Researcher: An arginine stands out among the acidic and hydrophobic side chains of this site, on a four-helix bundle protein from Coriobacteriales.

The target sequence, possibly one domain of the protein, is: MSQVFQRNRKEADTDFLSLAADIRLEVLSLVSNENVVPKRKRLILGVPMAETARSLVYNVNRANRFYPSNSFNVLERKRYLGLAMADCDQLEQDFQCLIAMKCTTASELERISGMIRDEADKVSKKRKYTRIIGRESAEDRLAAARAETERLEAVVLEQPGGYNA

The starting nanobody is: QVQLVESGGGLVQPGGSLRLSCAASGFTFDEYSMNWYRQVPGQGLEWVTSITPRGIPIYADSVKGRFTVSRDNPKSTVSLQMNSLKPEDTGVYYCMAGNYSPGYEKHWGQGTQVTVSS

What meets that arginine?

Modeller: It is target R111, and the binder's W47, S50 and Y100 rest against it. Nearby, CDR2 reaches target D15, S18, L19, D22, G114 and M115, while CDR3 covers target E26, S29 and L30. All structures and binding outcomes here are computed, not measured. Numbering runs sequentially along each chain, without an antibody scheme. Each variant is compared with the parent, the best design so far.

Researcher: What happens with the binder substitutions R54Q and N99T?

Modeller: Predicted binding is far weaker. In the parent, R54 in CDR2 lies against target S18, and N99 in CDR3 against target E26. Losing a positive charge on this acidic face may hurt, but the variant has no reliable pose, and either substitution could be responsible.

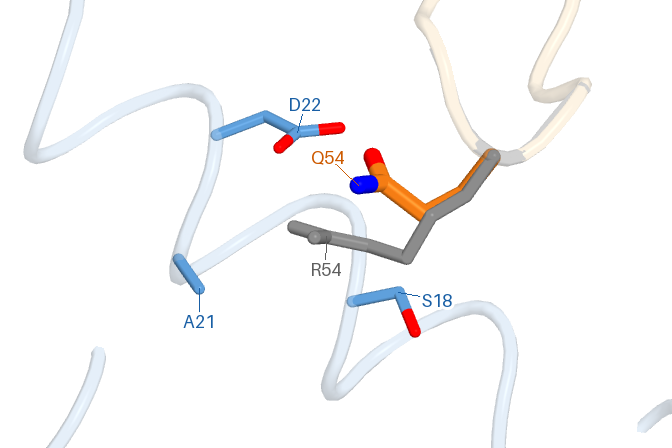
R54Q on the parent's pose near target S18 and D22, with the old side chain gray, the new one orange and target residues blue. Each close-up shows one of several predicted models, with close polar atoms joined by dashes; the description keeps to bonds found in a majority of the models.

Researcher: And R54V with I58H?

Modeller: This variant is expected to be a much weaker binder, and its placement is uncertain. I58 in CDR2 covers target G114 and M115, a nonpolar patch that may suit a polar histidine ring poorly. R54 changes too, so that is only an inference.

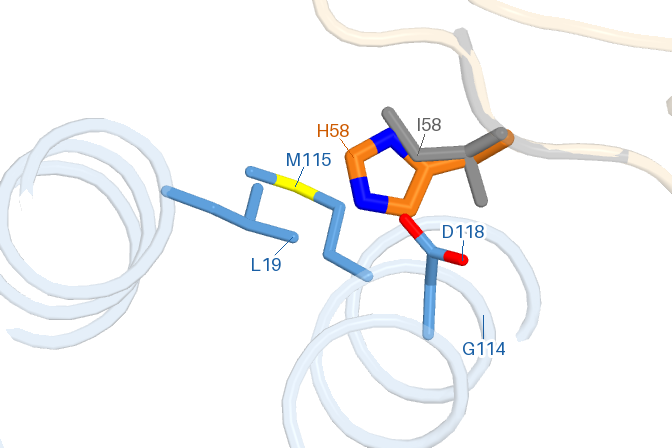
I58H on the parent's pose beside target L19, G114 and M115.

Researcher: How about R54L with S101T?

Modeller: Again, predicted binding is much weaker. Leucine puts a purely hydrophobic group where arginine meets target S18, while S101 in CDR3 only grazes target S29. Such modest contacts do not explain why a convincing pose disappears.

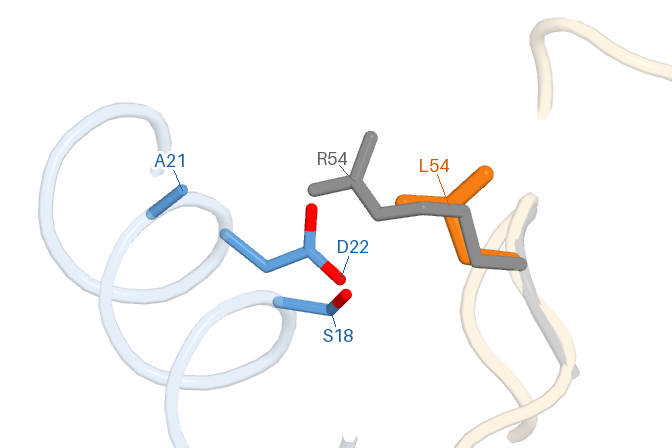
R54L on the parent's pose near target S18, A21 and D22.

Researcher: What do I56F, N99S and P102L do together?

Modeller: They make predicted binding far weaker, with no settled pose. I56 in CDR2 fits against target D15, S18 and L19, where phenylalanine may be too bulky. The variant also shortens the side chain beside target E26 and removes a loop-stiffening proline near target S29.

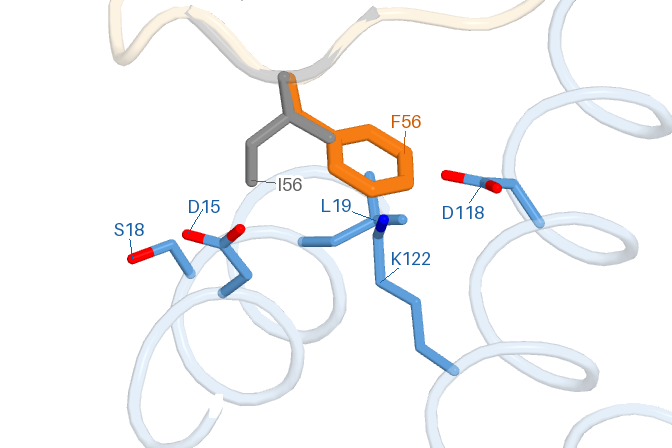
I56F on the parent's pose near target D15, S18 and L19.

Researcher: What about R54P with G98Y?

Modeller: A much weaker binder is expected. Proline constrains the CDR2 backbone beside target S18, and tyrosine adds a large ring in CDR3 where glycine hardly reaches target R111. Without a dependable pose, their effects cannot be separated.

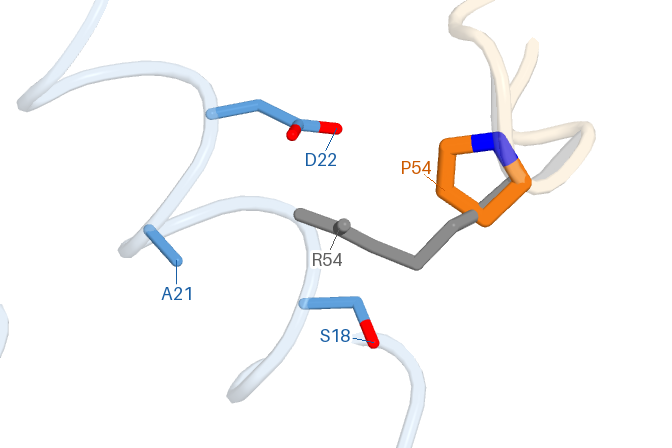
R54P on the parent's pose near target S18, A21 and D22.

Researcher: And N35H, I56L and Y100F?

Modeller: Predicted binding is far weaker, and no clear pose emerges. Y100 lies among target E26, S29, L30, R111 and I112 and hydrogen-bonds to the backbone of target E108. Phenylalanine lacks the hydroxyl for that bond. However, leucine also changes the shape facing target L19, and histidine enlarges a CDR1 residue that brushes target R111.

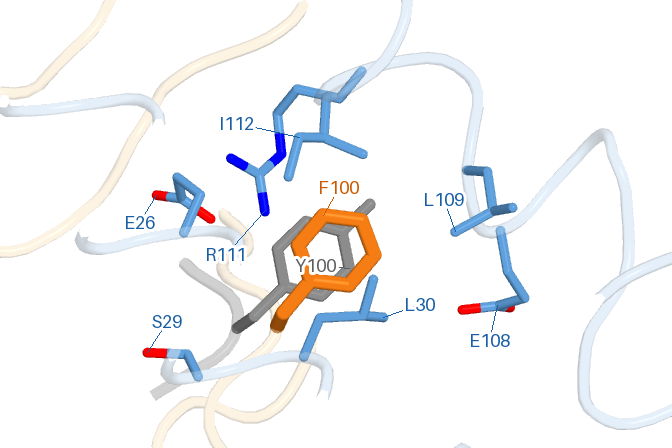
Y100F among target E26, L30, E108, R111 and I112.

Researcher: How does S33N with N99K fare?

Modeller: It is expected to be a far weaker binder. S33 in CDR1 skims target E26, and N99 leans on it. Lysine could in principle pair with that glutamate, but no trustworthy pose results. Two larger side chains may crowd this spot.

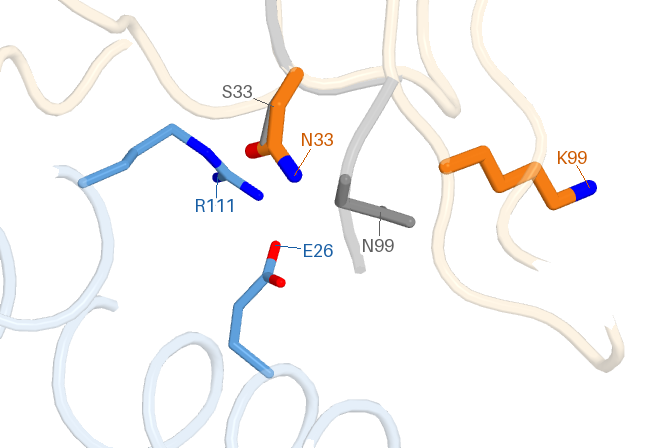
N99K and S33N on the parent's pose near target E26 and R111.

Researcher: What follows from G55A with I58V?

Modeller: Predicted binding is stronger, and this variant becomes the parent. G55 in CDR2 has no lasting target contact, whereas alanine just reaches target R7. Valine keeps isoleucine's contacts with target G114 and M115 using one carbon fewer. A less flexible loop or an easier fit might help, but the contacts change too little to say.

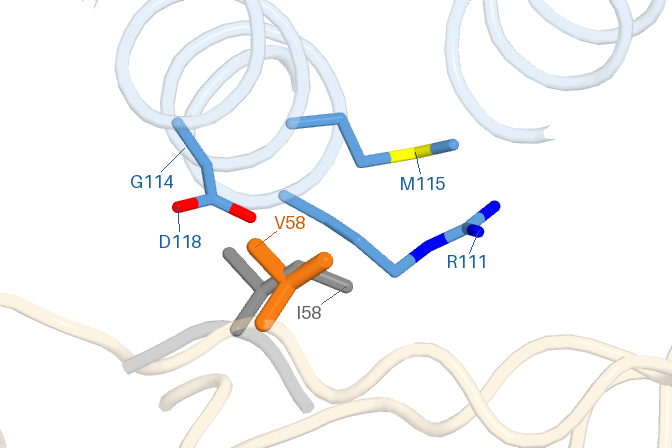
I58V beside target G114, M115 and D118.

Researcher: From that parent, what about R54S with I56H?

Modeller: Predicted binding is essentially unchanged, so the parent stays. R54 touches target S18 and makes a backbone hydrogen bond to target R7, while serine instead bonds to target D22. Histidine keeps only L19 of the three target residues that I56 meets. Elsewhere, binder S33 gains a hydrogen bond to target E26, and binder K64 a salt bridge with target D118. Gains and losses apparently cancel.

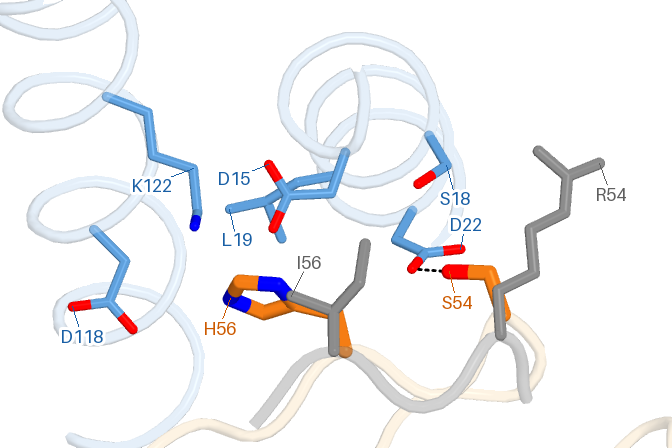
I56H and R54S near target D15, S18, L19 and D22.

Researcher: And S50E with P102Y?

Modeller: The variant is expected to be a much weaker binder, with no reliable placement. S50 in CDR2 sits against target R111, so glutamate offers an opposite charge but may lack room. Tyrosine also replaces a proline that only brushes target S29 and S32, and could reshape CDR3.

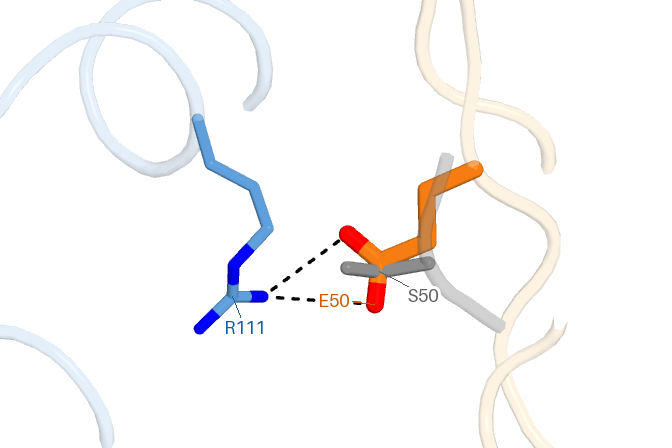
S50E beside target R111.

Researcher: What comes of I56V with Y100K?

Modeller: Far weaker binding is predicted, and the pose becomes uncertain. In this parent, Y100 rests on target L25 and E26, with a backbone hydrogen bond to target S29. Lysine complements the glutamate's charge but gives up the ring's broad surface. Valine also trims the side chain facing target L19, so the cause is not isolated.

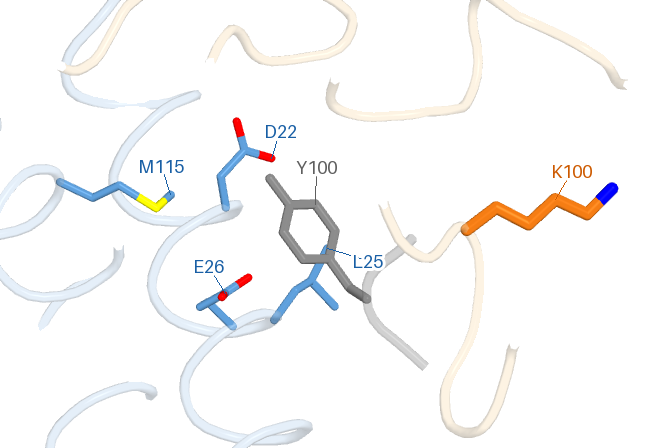
Y100K on the parent's pose near target D22, L25 and E26.

Researcher: And I56L with Y100E?

Modeller: Here too, predicted binding is much weaker, without a credible pose. Glutamate removes the ring and puts a negative charge near target E26, which could repel it. Leucine moves the branch point of the side chain against target D15, S18 and L19, and may contribute.

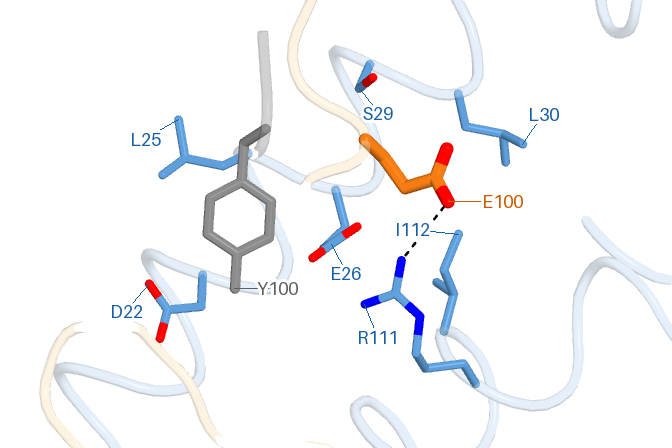
Y100E near target D22, L25, E26 and R111.

Researcher: How about V58T with Y100F?

Modeller: A far weaker binder is expected, with no well-defined pose. Threonine has roughly valine's shape but brings a hydroxyl to nonpolar target G114 and M115. Phenylalanine keeps the ring beside target L25 and E26 but loses a hydroxyl. Either shift in polarity could matter.

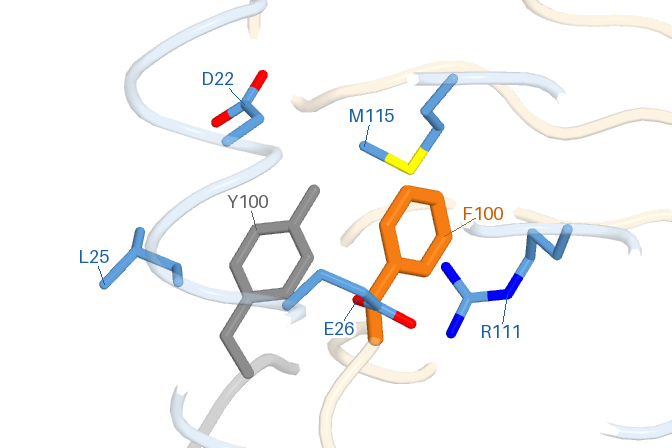
Y100F on the parent's pose near target L25, E26 and R111.

Researcher: What does R54S with I56V give?

Modeller: Stronger predicted binding, and both substitutions carry forward. Serine only lightly touches target S18 and D22, while valine keeps target D15 and L19 and lets go of S18. Binder K106 gains a salt bridge with target E108, as binder D61 loses one with target R117. This variant differs from R54S with I56H only at position 56, so valine suits it better than histidine here, perhaps as a compact partner for target L19.

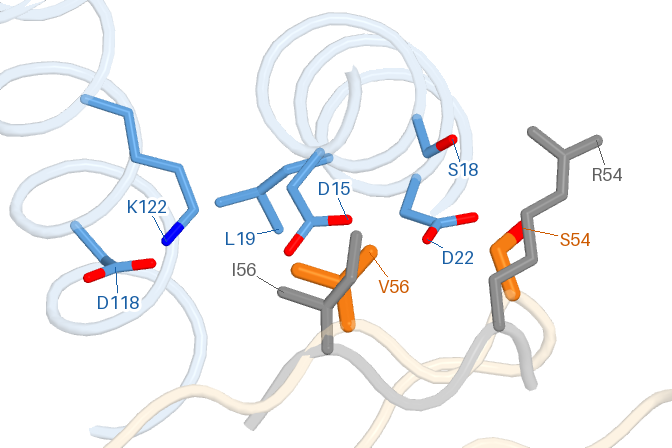
I56V and R54S near target D15, S18, L19 and D22.

Researcher: And G98Y, N99G and Y104G, all in CDR3?

Modeller: This variant is expected to be a much stronger binder and becomes the parent. Where G98 has no steady contact, tyrosine lies against target E26, S29 and R111. Y104 gives up its packing and hydrogen bond with target R111, and both new glycines merely graze target S29, as N99 does in the parent. The backbone of binder G103 gains hydrogen bonds to target S29 and N33.

In effect, a different tyrosine now meets the arginine. G98Y also appears in the far weaker variant with R54P, so its value may depend on context, such as room and flexibility from the glycines.

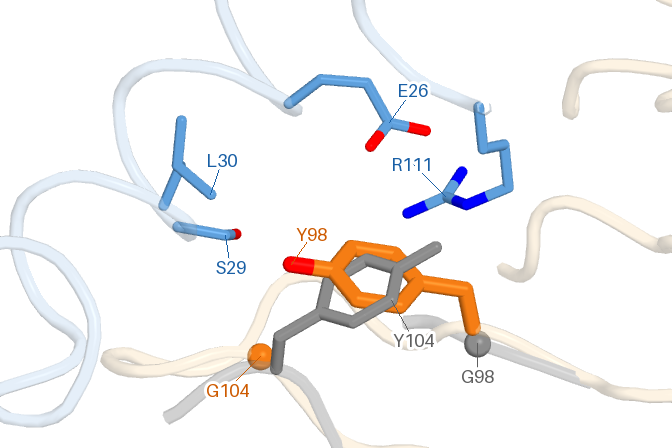
G98Y and Y104G near target E26, S29, L30 and R111.

Researcher: What about V56D with G99S?

Modeller: Predicted binding is far weaker, and the variant finds no convincing placement. V56 touches target D15 and L19, so aspartate would face both a like charge and a hydrophobic side chain. Serine near target S29 might also restrict a bend that glycine allows.

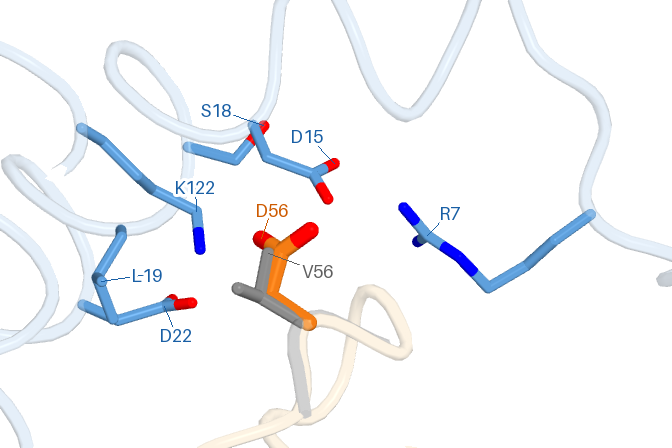
V56D on the parent's pose near target D15, L19 and D22.

Researcher: And V56I, V58I and Y98G?

Modeller: Much weaker binding is predicted, with an unresolved pose. Glycine removes the ring spanning target E26, S29 and R111, and with Y104 already gone, neither position offers the arginine a tyrosine. The isoleucines also add bulk around target L19, which both valines now touch.

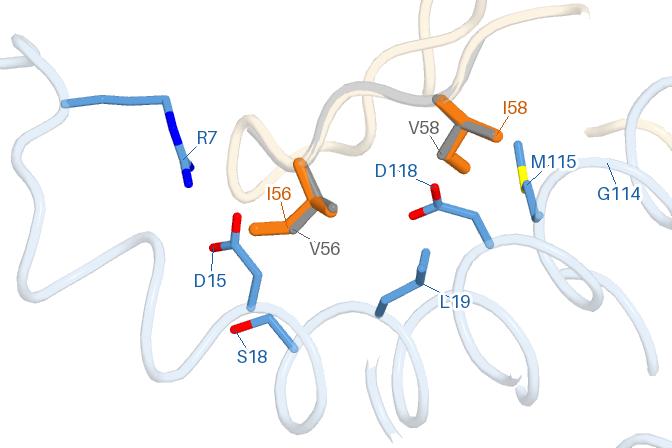
V58I and V56I on the parent's pose near target D15, L19 and M115.

Researcher: What happens with A55G and V56F?

Modeller: The variant is expected to be a far weaker binder, again lacking a dependable pose. A55 has no steady target contact in this parent, so glycine would presumably act through loop flexibility. Phenylalanine may overfill valine's place against target D15 and L19.

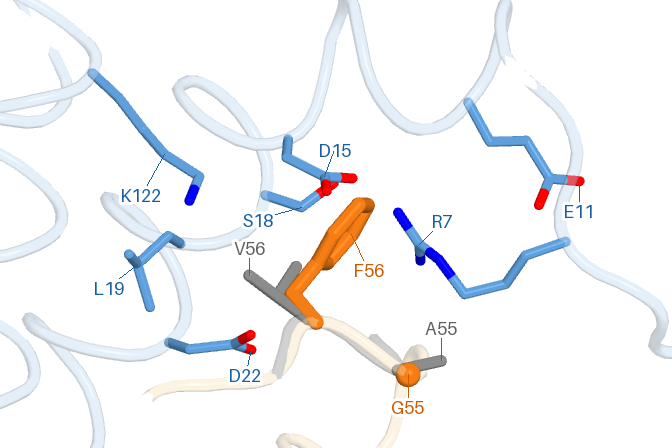
V56F and A55G on the parent's pose near target R7, D15 and L19.

Researcher: Which design comes out best overall?

Modeller: The one carrying R54S, G55A, I56V, I58V, G98Y, N99G and Y104G. Its modelled interface is confident, and its predicted binding is far stronger than the start's.

Its sequence is: QVQLVESGGGLVQPGGSLRLSCAASGFTFDEYSMNWYRQVPGQGLEWVTSITPSAVPVYADSVKGRFTVSRDNPKSTVSLQMNSLKPEDTGVYYCMAYGYSPGGEKHWGQGTQVTVSS

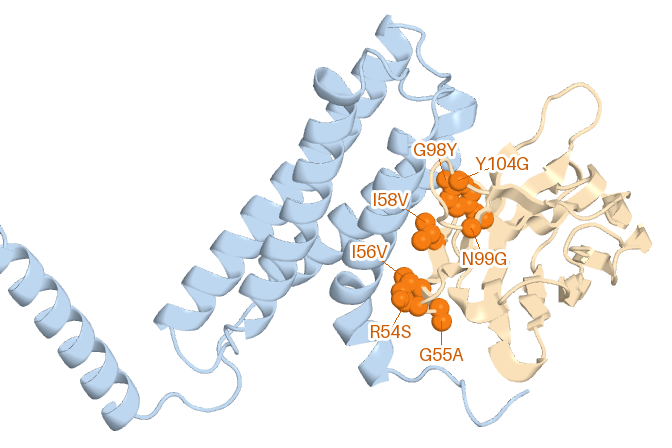
The final complex, with the target pale blue, the binder pale orange and side chains that differ from the start as orange spheres.

Researcher: So what does this target want from a binder?

Modeller: The predictions favor aromatic surface at target R111 and E26. Binder W47 and Y98 meet the arginine, while Y100 lies on target L25 and hydrogen-bonds to E26. They favor glycines at binder positions 99 and 104 alongside Y98, with the CDR3 backbone bonding to target S29 and N33. In CDR2, small hydroxyl side chains, T52 and S54, bond to target D22, and compact valines at 56 and 58 cover target L19 and M115. Binder K106 adds a salt bridge with target E108.

They disfavor phenylalanine or aspartate at binder position 56, polar residues at 58, and replacing Y100. Adding an opposite charge beside target E26 or R111 is no guarantee of stronger predicted binding. Since every variant combines substitutions, these preferences are firmer as combinations than as rules for single residues.